# Nanobody mutants against the glycosyltransferase TuaG

The target was the teichuronic acid biosynthesis glycosyltransferase TuaG from Chitinophagaceae.

Target sequence: MIQPLISIITPAYNVEKYIGKTIESVLNQSYVNWEMIIIDDHSKDGTWKIASEYASNDERIKVIRTVENGGAGVARNTGIKQASGDYIAFLDSDDLWAPTKLEVQITRMLAIGALFSFTAYHVITADDKHVKTIHVPSKVSYTDLLSGCDVGCLTAVYNAKELGKLFFLDHLRNPDSTVPPEILRKWGKEDYVLWLQIAKKNNNTDLFIGIDEPLAYYRKHGGGISSNKTKAAKYQWMVYRNVERLNLLKSSIYFINYTINGLVKHYWH

Starting nanobody: QLQLVESGGGLVQAGGSMRLSCAASRNINSYLMGWHRQAPGKQRELVAKIGPGITNYADSVKGRFTISRDNTKNTVYLQMNSLKVEDTAVYYCAAKGAVPFKTYWGQGTQVTVSS

Predicted starting complex, target first:
Amino acid sequence: MIQPLISIITPAYNVEKYIGKTIESVLNQSYVNWEMIIIDDHSKDGTWKIASEYASNDERIKVIRTVENGGAGVARNTGIKQASGDYIAFLDSDDLWAPTKLEVQITRMLAIGALFSFTAYHVITADDKHVKTIHVPSKVSYTDLLSGCDVGCLTAVYNAKELGKLFFLDHLRNPDSTVPPEILRKWGKEDYVLWLQIAKKNNNTDLFIGIDEPLAYYRKHGGGISSNKTKAAKYQWMVYRNVERLNLLKSSIYFINYTINGLVKHYWH
Amino acid sequence: QLQLVESGGGLVQAGGSMRLSCAASRNINSYLMGWHRQAPGKQRELVAKIGPGITNYADSVKGRFTISRDNTKNTVYLQMNSLKVEDTAVYYCAAKGAVPFKTYWGQGTQVTVSS
Repeated sequence: MIQPLISIITPAYNVEKYIGKTIESVLNQSYVNWEMIIIDDHSKDGTWKIASEYASNDERIKVIRTVENGGAGVARNTGIKQASGDYIAFLDSDDLWAPTKLEVQITRMLAIGALFSFTAYHVITADDKHVKTIHVPSKVSYTDLLSGCDVGCLTAVYNAKELGKLFFLDHLRNPDSTVPPEILRKWGKEDYVLWLQIAKKNNNTDLFIGIDEPLAYYRKHGGGISSNKTKAAKYQWMVYRNVERLNLLKSSIYFINYTINGLVKHYWH
Repeated sequence: QLQLVESGGGLVQAGGSMRLSCAASRNINSYLMGWHRQAPGKQRELVAKIGPGITNYADSVKGRFTISRDNTKNTVYLQMNSLKVEDTAVYYCAAKGAVPFKTYWGQGTQVTVSS
């Protein structure tokens, strides 16, 4: 069977407590033809030392250290630049993957020539206790994403051989100069924008697949000190207007759909 | 902490059928479960595996063996049909989990196929 190389992009900043478990979840994958690119984003704790020890014991693990803290988007872009894989996957340094994740996703993507896949995932506490499971639809379109369909970054894989290397919008990479750099640094929409870009390049939703198997573990930290709903709405509007450059009518329609879908999720707790 | 207990082995004539069971001490829905076997003088080999979104078999048993699981009983089964003498081995159940990242093994069950 075909065994394409998968590049796993892992930004890390002050995660000495978790990064060992994250790396172990990759080492335990049933799919073995991967490279893990860990980007230590100028950590102040033992993160770099722990990652470097793993890299010294497995040639598939590579560690890059930045000269200054640039944030997750910049760190991920640094890793994407170094990626050699036909497929690119994302795993934050405090999250975990199930042992079958890569094998399931690659097998399904190869079977139908899919460009993008994502999965269900578990939410766990800092001490690994189950909180809930996030389920996903079997496919996603550009309009579904605009209307608020959620894709967990830790679950996403895209076919870089077909799509080429695609980079996150960050404060150093702003082709749309209309989003202020300070917002790009912290808005948390960089992954969503990338999913939109991928979906926009191909209208065939059969090639953008969701797998409703919980194949990853998202670690929730105490205090998700979420900015308010007003900031979230502002950032969503900026994606429509400044990044996707939709006209006012379309932006308003998608914003209404986004709001309705958010209310449905809120009341369906 | 996860314990695996195999059962169902024994003596069977060539061409016969047998079902192995592996009972787990806790929920196995997120685990990659597998059956391995070790024939006398040979290395342990994977026979079949089942996990979230995946089921796979060694070429030597395809079409003859079926792995399945019952999530309500935390049990994995290996249905072995059209058994051959070369299927004679100790069969081990294995589980590989994400939290914690560890491989667990059962103690094994003997399957002997007589001609």

Every verdict on binding here came from scoring the interfaces of predicted structures, so neither structures nor outcomes were measured.

## The binder's loops around target P99 and T100

We begin with G51Y+I54R+G97M, which was inferior to the starting design by the score. Binder I54 had rested against target T100 and E103, while both glycines had grazed the surface. Larger side chains may have crowded that approach, but the mutant could not be placed reliably, so its contacts were unknown.

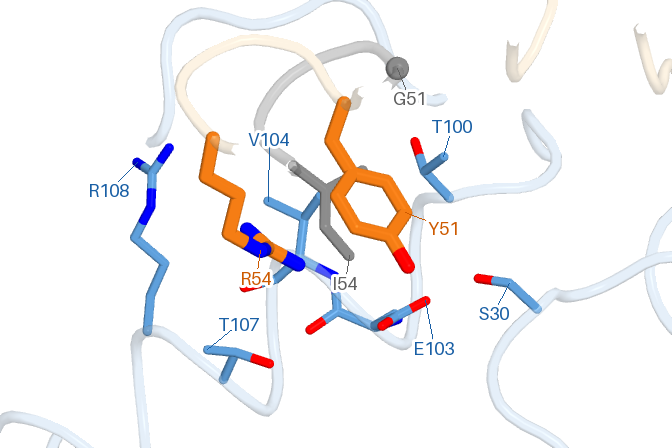
I54R and G51Y overlaid on the earlier pose near target T100 and E103, with old side chains gray, new ones orange and target residues blue. In every panel, a dashed line is a polar contact in that particular model; some don't hold up in repeat predictions, and the text doesn't count them.

I54N+K96Y+A98F, also made from the start, was predicted to impair binding. Besides replacing I54, it put aromatic rings where binder K96 had met target N28 and P99, and where A98 had met target Y217. No dependable pose emerged to show which change mattered.

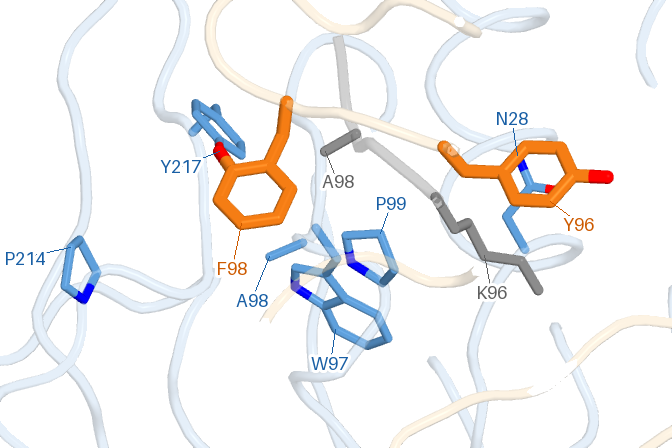
A98F and K96Y near target N28, P99 and Y217.

The prediction for S30N+L32V+K96D was that it would be harmful. Binder S30 had only brushed target Y217, but L32 and K96 had both leaned on target P99. Shortening them may have removed nonpolar cover from the proline, although the new placement was uncertain.

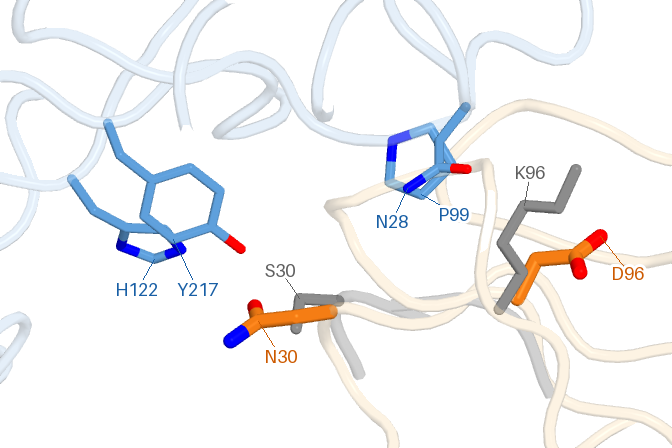
S30N and K96D overlaid on the earlier pose near target N28, P99 and Y217.

## CDR2 and the target helix carrying E103

P52Y+V99I+F101R was inferior by the score, leaving the start as the current lead. Binder P52 had formed a backbone hydrogen bond with target T100. In CDR3, V99 had lain against target D128 and Y217, and F101 against target K21, E24, S25 and L96. None of the replacements could be located with confidence.

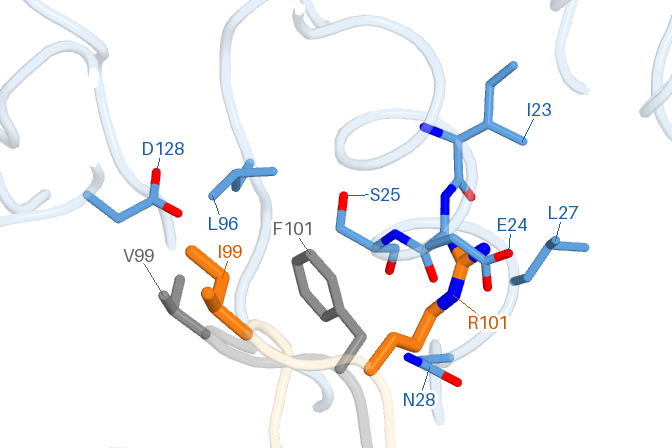
F101R and V99I overlaid on the earlier pose near target E24, S25, L96 and D128.

What about P52Y alone? It was predicted to improve binding greatly and became the current lead. The tyrosine packed against target E103 and V104, made a backbone hydrogen bond with E103, and hydrogen-bonded to target R108. A ring with a polar tip plausibly suited this partly greasy, partly charged helix.

The whole nanobody shifted, too. Binder K49 lost its salt bridge with target E103, and L32 and I54 lost their packing on target T100. In exchange, binder N29 bonded to target T100 and E213, and G53 to target E103. By inference, V99I, F101R or both had masked this benefit in the previous mutant.

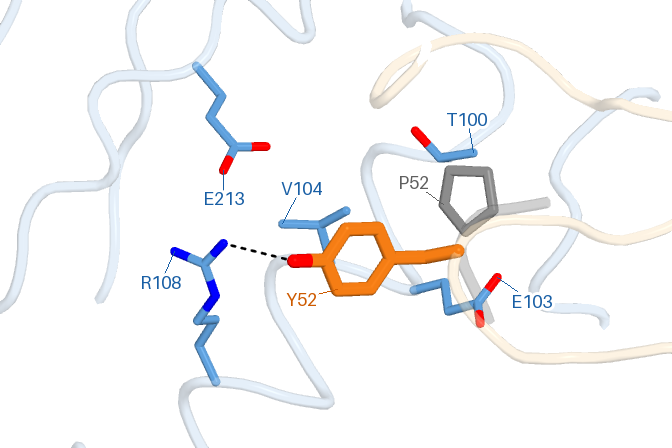
P52Y near target E103, V104 and R108, with the old binder overlaid on the new pose.

## CDR1 beside target T100 and E213

On the new lead, N29I was predicted to be very harmful. The asparagine had made a backbone hydrogen bond with target T100 and another hydrogen bond with target E213. Isoleucine's side chain cannot hydrogen-bond, which may have mattered in this particular background, but there was no trustworthy pose to confirm it.

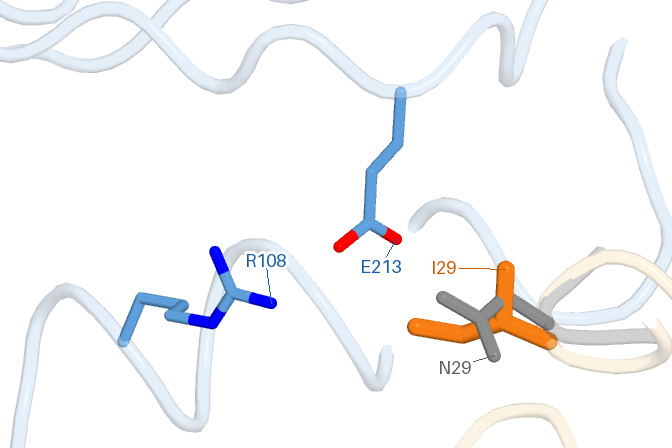
N29I overlaid on the earlier pose near target R108 and E213.

By the score, S30R+Y31G+I54L was far inferior to the current lead. Binder S30 and Y31 had only skimmed the area around target T100, whereas I54 had packed against target Y31 and E103, with a backbone hydrogen bond to the latter. The mutant found no convincing position, and the cause stayed open.

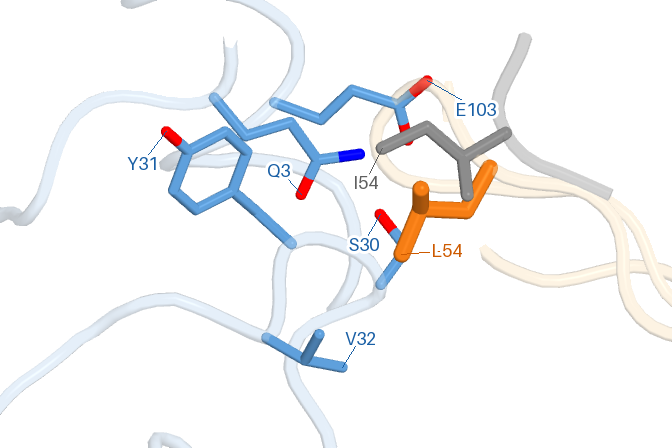
I54L overlaid on the earlier pose near target Q3, Y31 and E103.

S30W+L32D+K96F was predicted to impair binding severely. All three original residues had made only glancing contact around target P99, so lost contacts explained little. Added bulk or a poorly solvated charge might have been responsible, though the pose was unresolved.

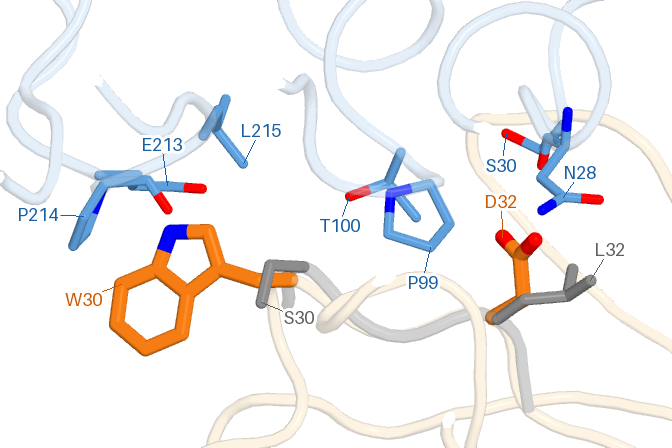
S30W and L32D overlaid on the earlier pose near target P99, T100 and P214.

Then came N29I+Y52D+F101L, which was predicted to be helpful and became the current lead. Binder I29 kept the backbone bond to target T100 and packed against target V104 and E213, while binder N27 took up hydrogen bonding to E213. D52 retained the backbone bond and packing, but lost target R108 and brought a negative charge close to target E103. L101, like the phenylalanine before it, hardly reached target N28.

Notice that N29I had now appeared in opposite outcomes. Its effect apparently depended on its companions, and no single mutation could take the credit.

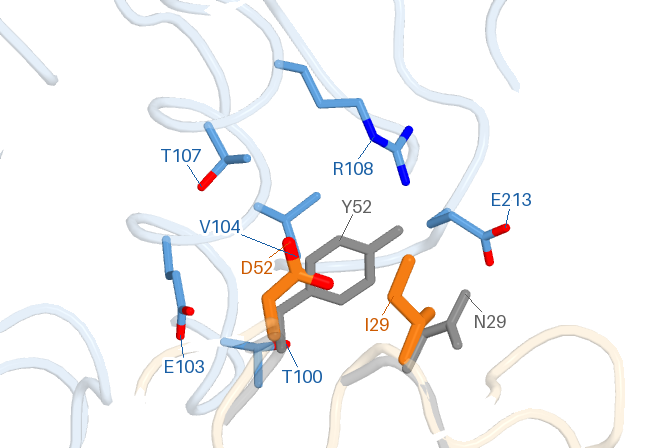
Y52D and N29I near target T100, E103, V104 and E213.

## Around target E103 and N28

G53S was predicted to be harmless, scoring about level with the current lead, and was not kept. Serine preserved the backbone bond to target E103 and added a further hydrogen bond there, while binder I29 lost its packing against target V104. Perhaps the gain and loss cancelled.

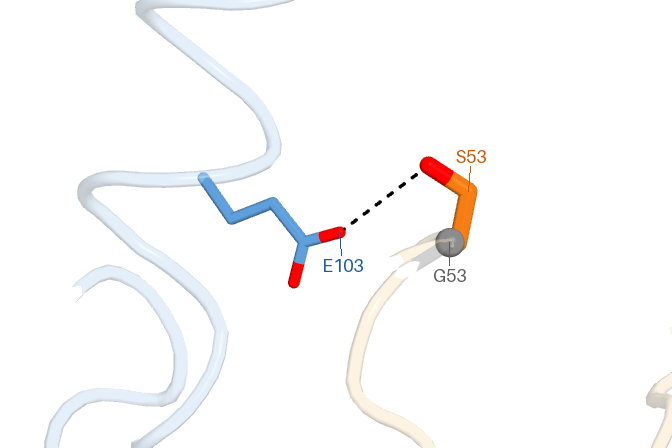
G53S beside target E103.

The reversal L101F was neither superior nor inferior by the score, so leucine stayed. Phenylalanine settled against target N28, which leucine had merely grazed. This suggested that positions 29 and 52 had accounted for the earlier triple mutant's gain.

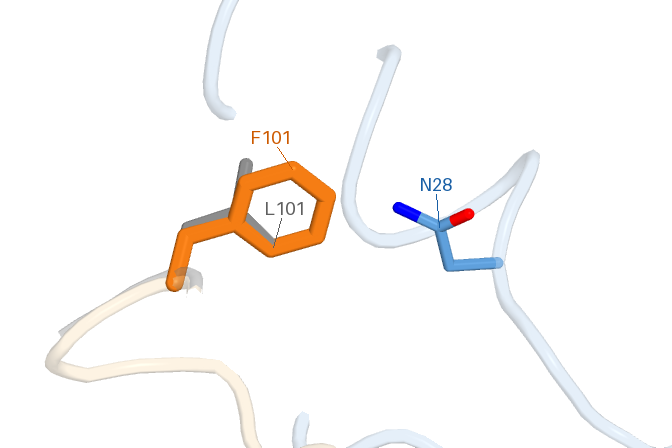
L101F beside target N28.

With G51Q, binding was predicted to be sharply impaired. The glycine had sat lightly against target S30, T100 and E103, and glutamine left no credible pose. Together with the earlier mutant containing G51Y, this suggested little room for a large side chain.

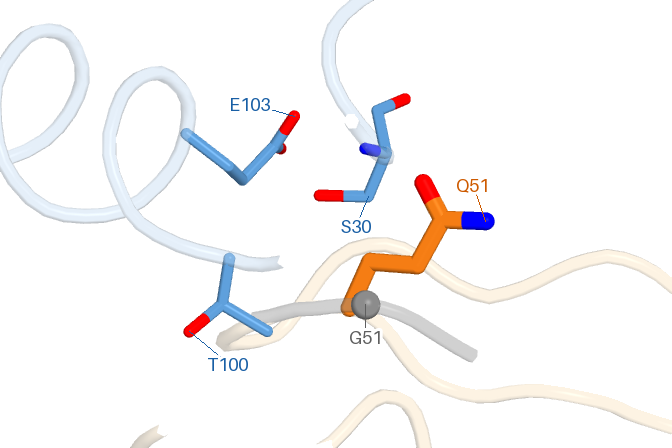
G51Q near target S30, T100 and E103.

## CDR2, CDR3 and the surface toward target Y217

D52Y+G53I+A98M was superior by the score and took over as the current lead. Restoring tyrosine removed the like charge beside target E103, recovered the bond to R108 and added packing on T107. Binder I53 kept the backbone bond to E103 and reached target M1, although I54 lost its packing against target Y31. Where A98 had touched target Y217, the longer, flexible methionine lay against target K21, S25, L96 and W97. Charge relief and broader packing could both have contributed.

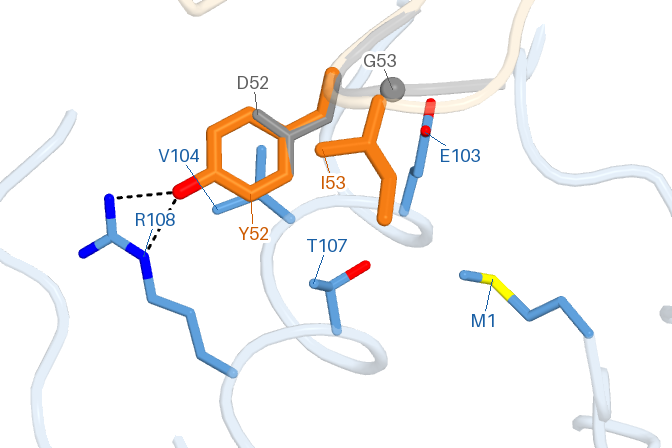
D52Y and G53I near target M1, E103, T107 and R108.

K96P+V99I+K102G was predicted to be harmful and was set aside. Proline gave up the hydrogen bond from binder K96 to target N28. I99 kept valine's contacts with target D128 and Y217 and added target L96, but binder M98 lost its own contact with L96. Position 102 had no lasting contact before or after. New backbone bonding between binder S30 and target T100 evidently did not compensate.

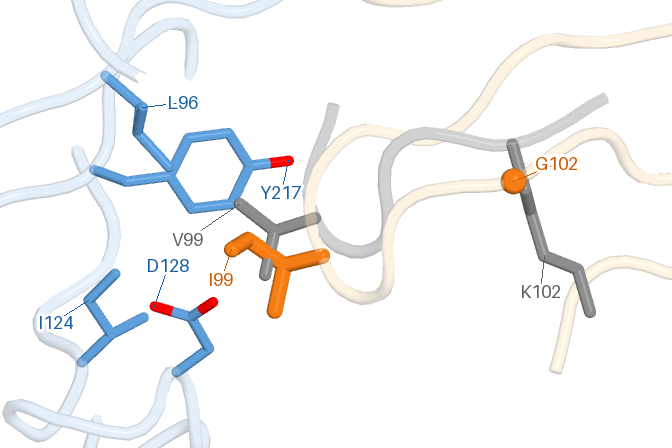
V99I and K102G with target L96, I124, D128 and Y217.

K96P+G97D+V99I came out inferior by the score. Again the bond to target N28 disappeared. Binder I99 added target L96 and I124, S30 gained a backbone bond to target T100, and position 97 traded a faint contact with target P99 for one with Y217. Losing the lysine, or stiffening CDR3 with proline, was a plausible cause, but both mutants also shared V99I.

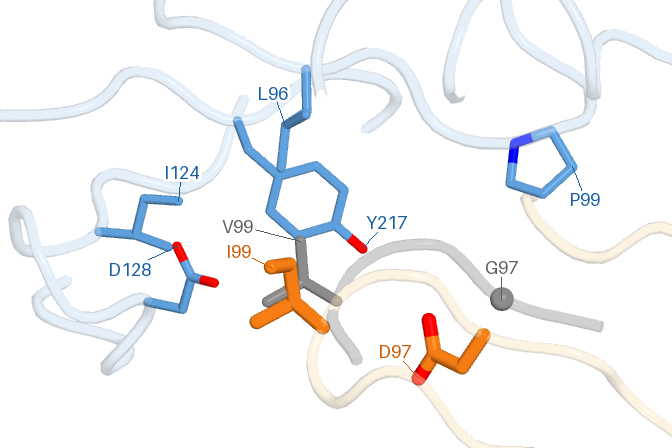
V99I and G97D with target L96, P99, I124 and Y217.

## The interface as a whole

The best design carried N29I+P52Y+G53I+A98M+F101L. It was far superior to the start by the score, and its interface was confidently predicted.

Final nanobody: QLQLVESGGGLVQAGGSMRLSCAASRNIISYLMGWHRQAPGKQRELVAKIGYIITNYADSVKGRFTISRDNTKNTVYLQMNSLKVEDTAVYYCAAKGMVPLKTYWGQGTQVTVSS

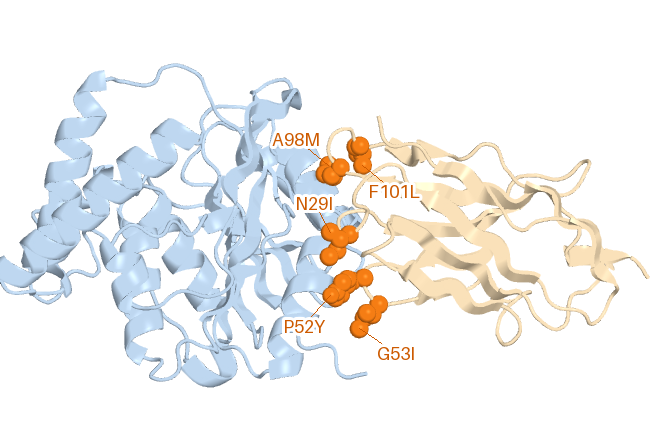
The final complex, with the target pale blue, the binder pale orange and side chains that differ from the start as orange spheres.

So what did this target want? Most clearly, the predictions favored tyrosine at binder position 52, lying along target E103, V104 and T107 and bonding to R108, with positions 52 to 54 making backbone bonds to E103. In CDR1, they favored a polar partner for target E213, supplied by N29 or, in the successful I29 designs, by N27. In CDR3, they favored lysine at 96 for target N28 and valine at 99 for target D128 and Y217. Nonpolar I53 and M98 extended the packing, though they were tested only in combination.

The predictions argued against bulk at binder position 51, against N29I on its own, and against the combinations that replaced S30, I54, K96 or V99. Extra contacts alone did not guarantee better predicted binding.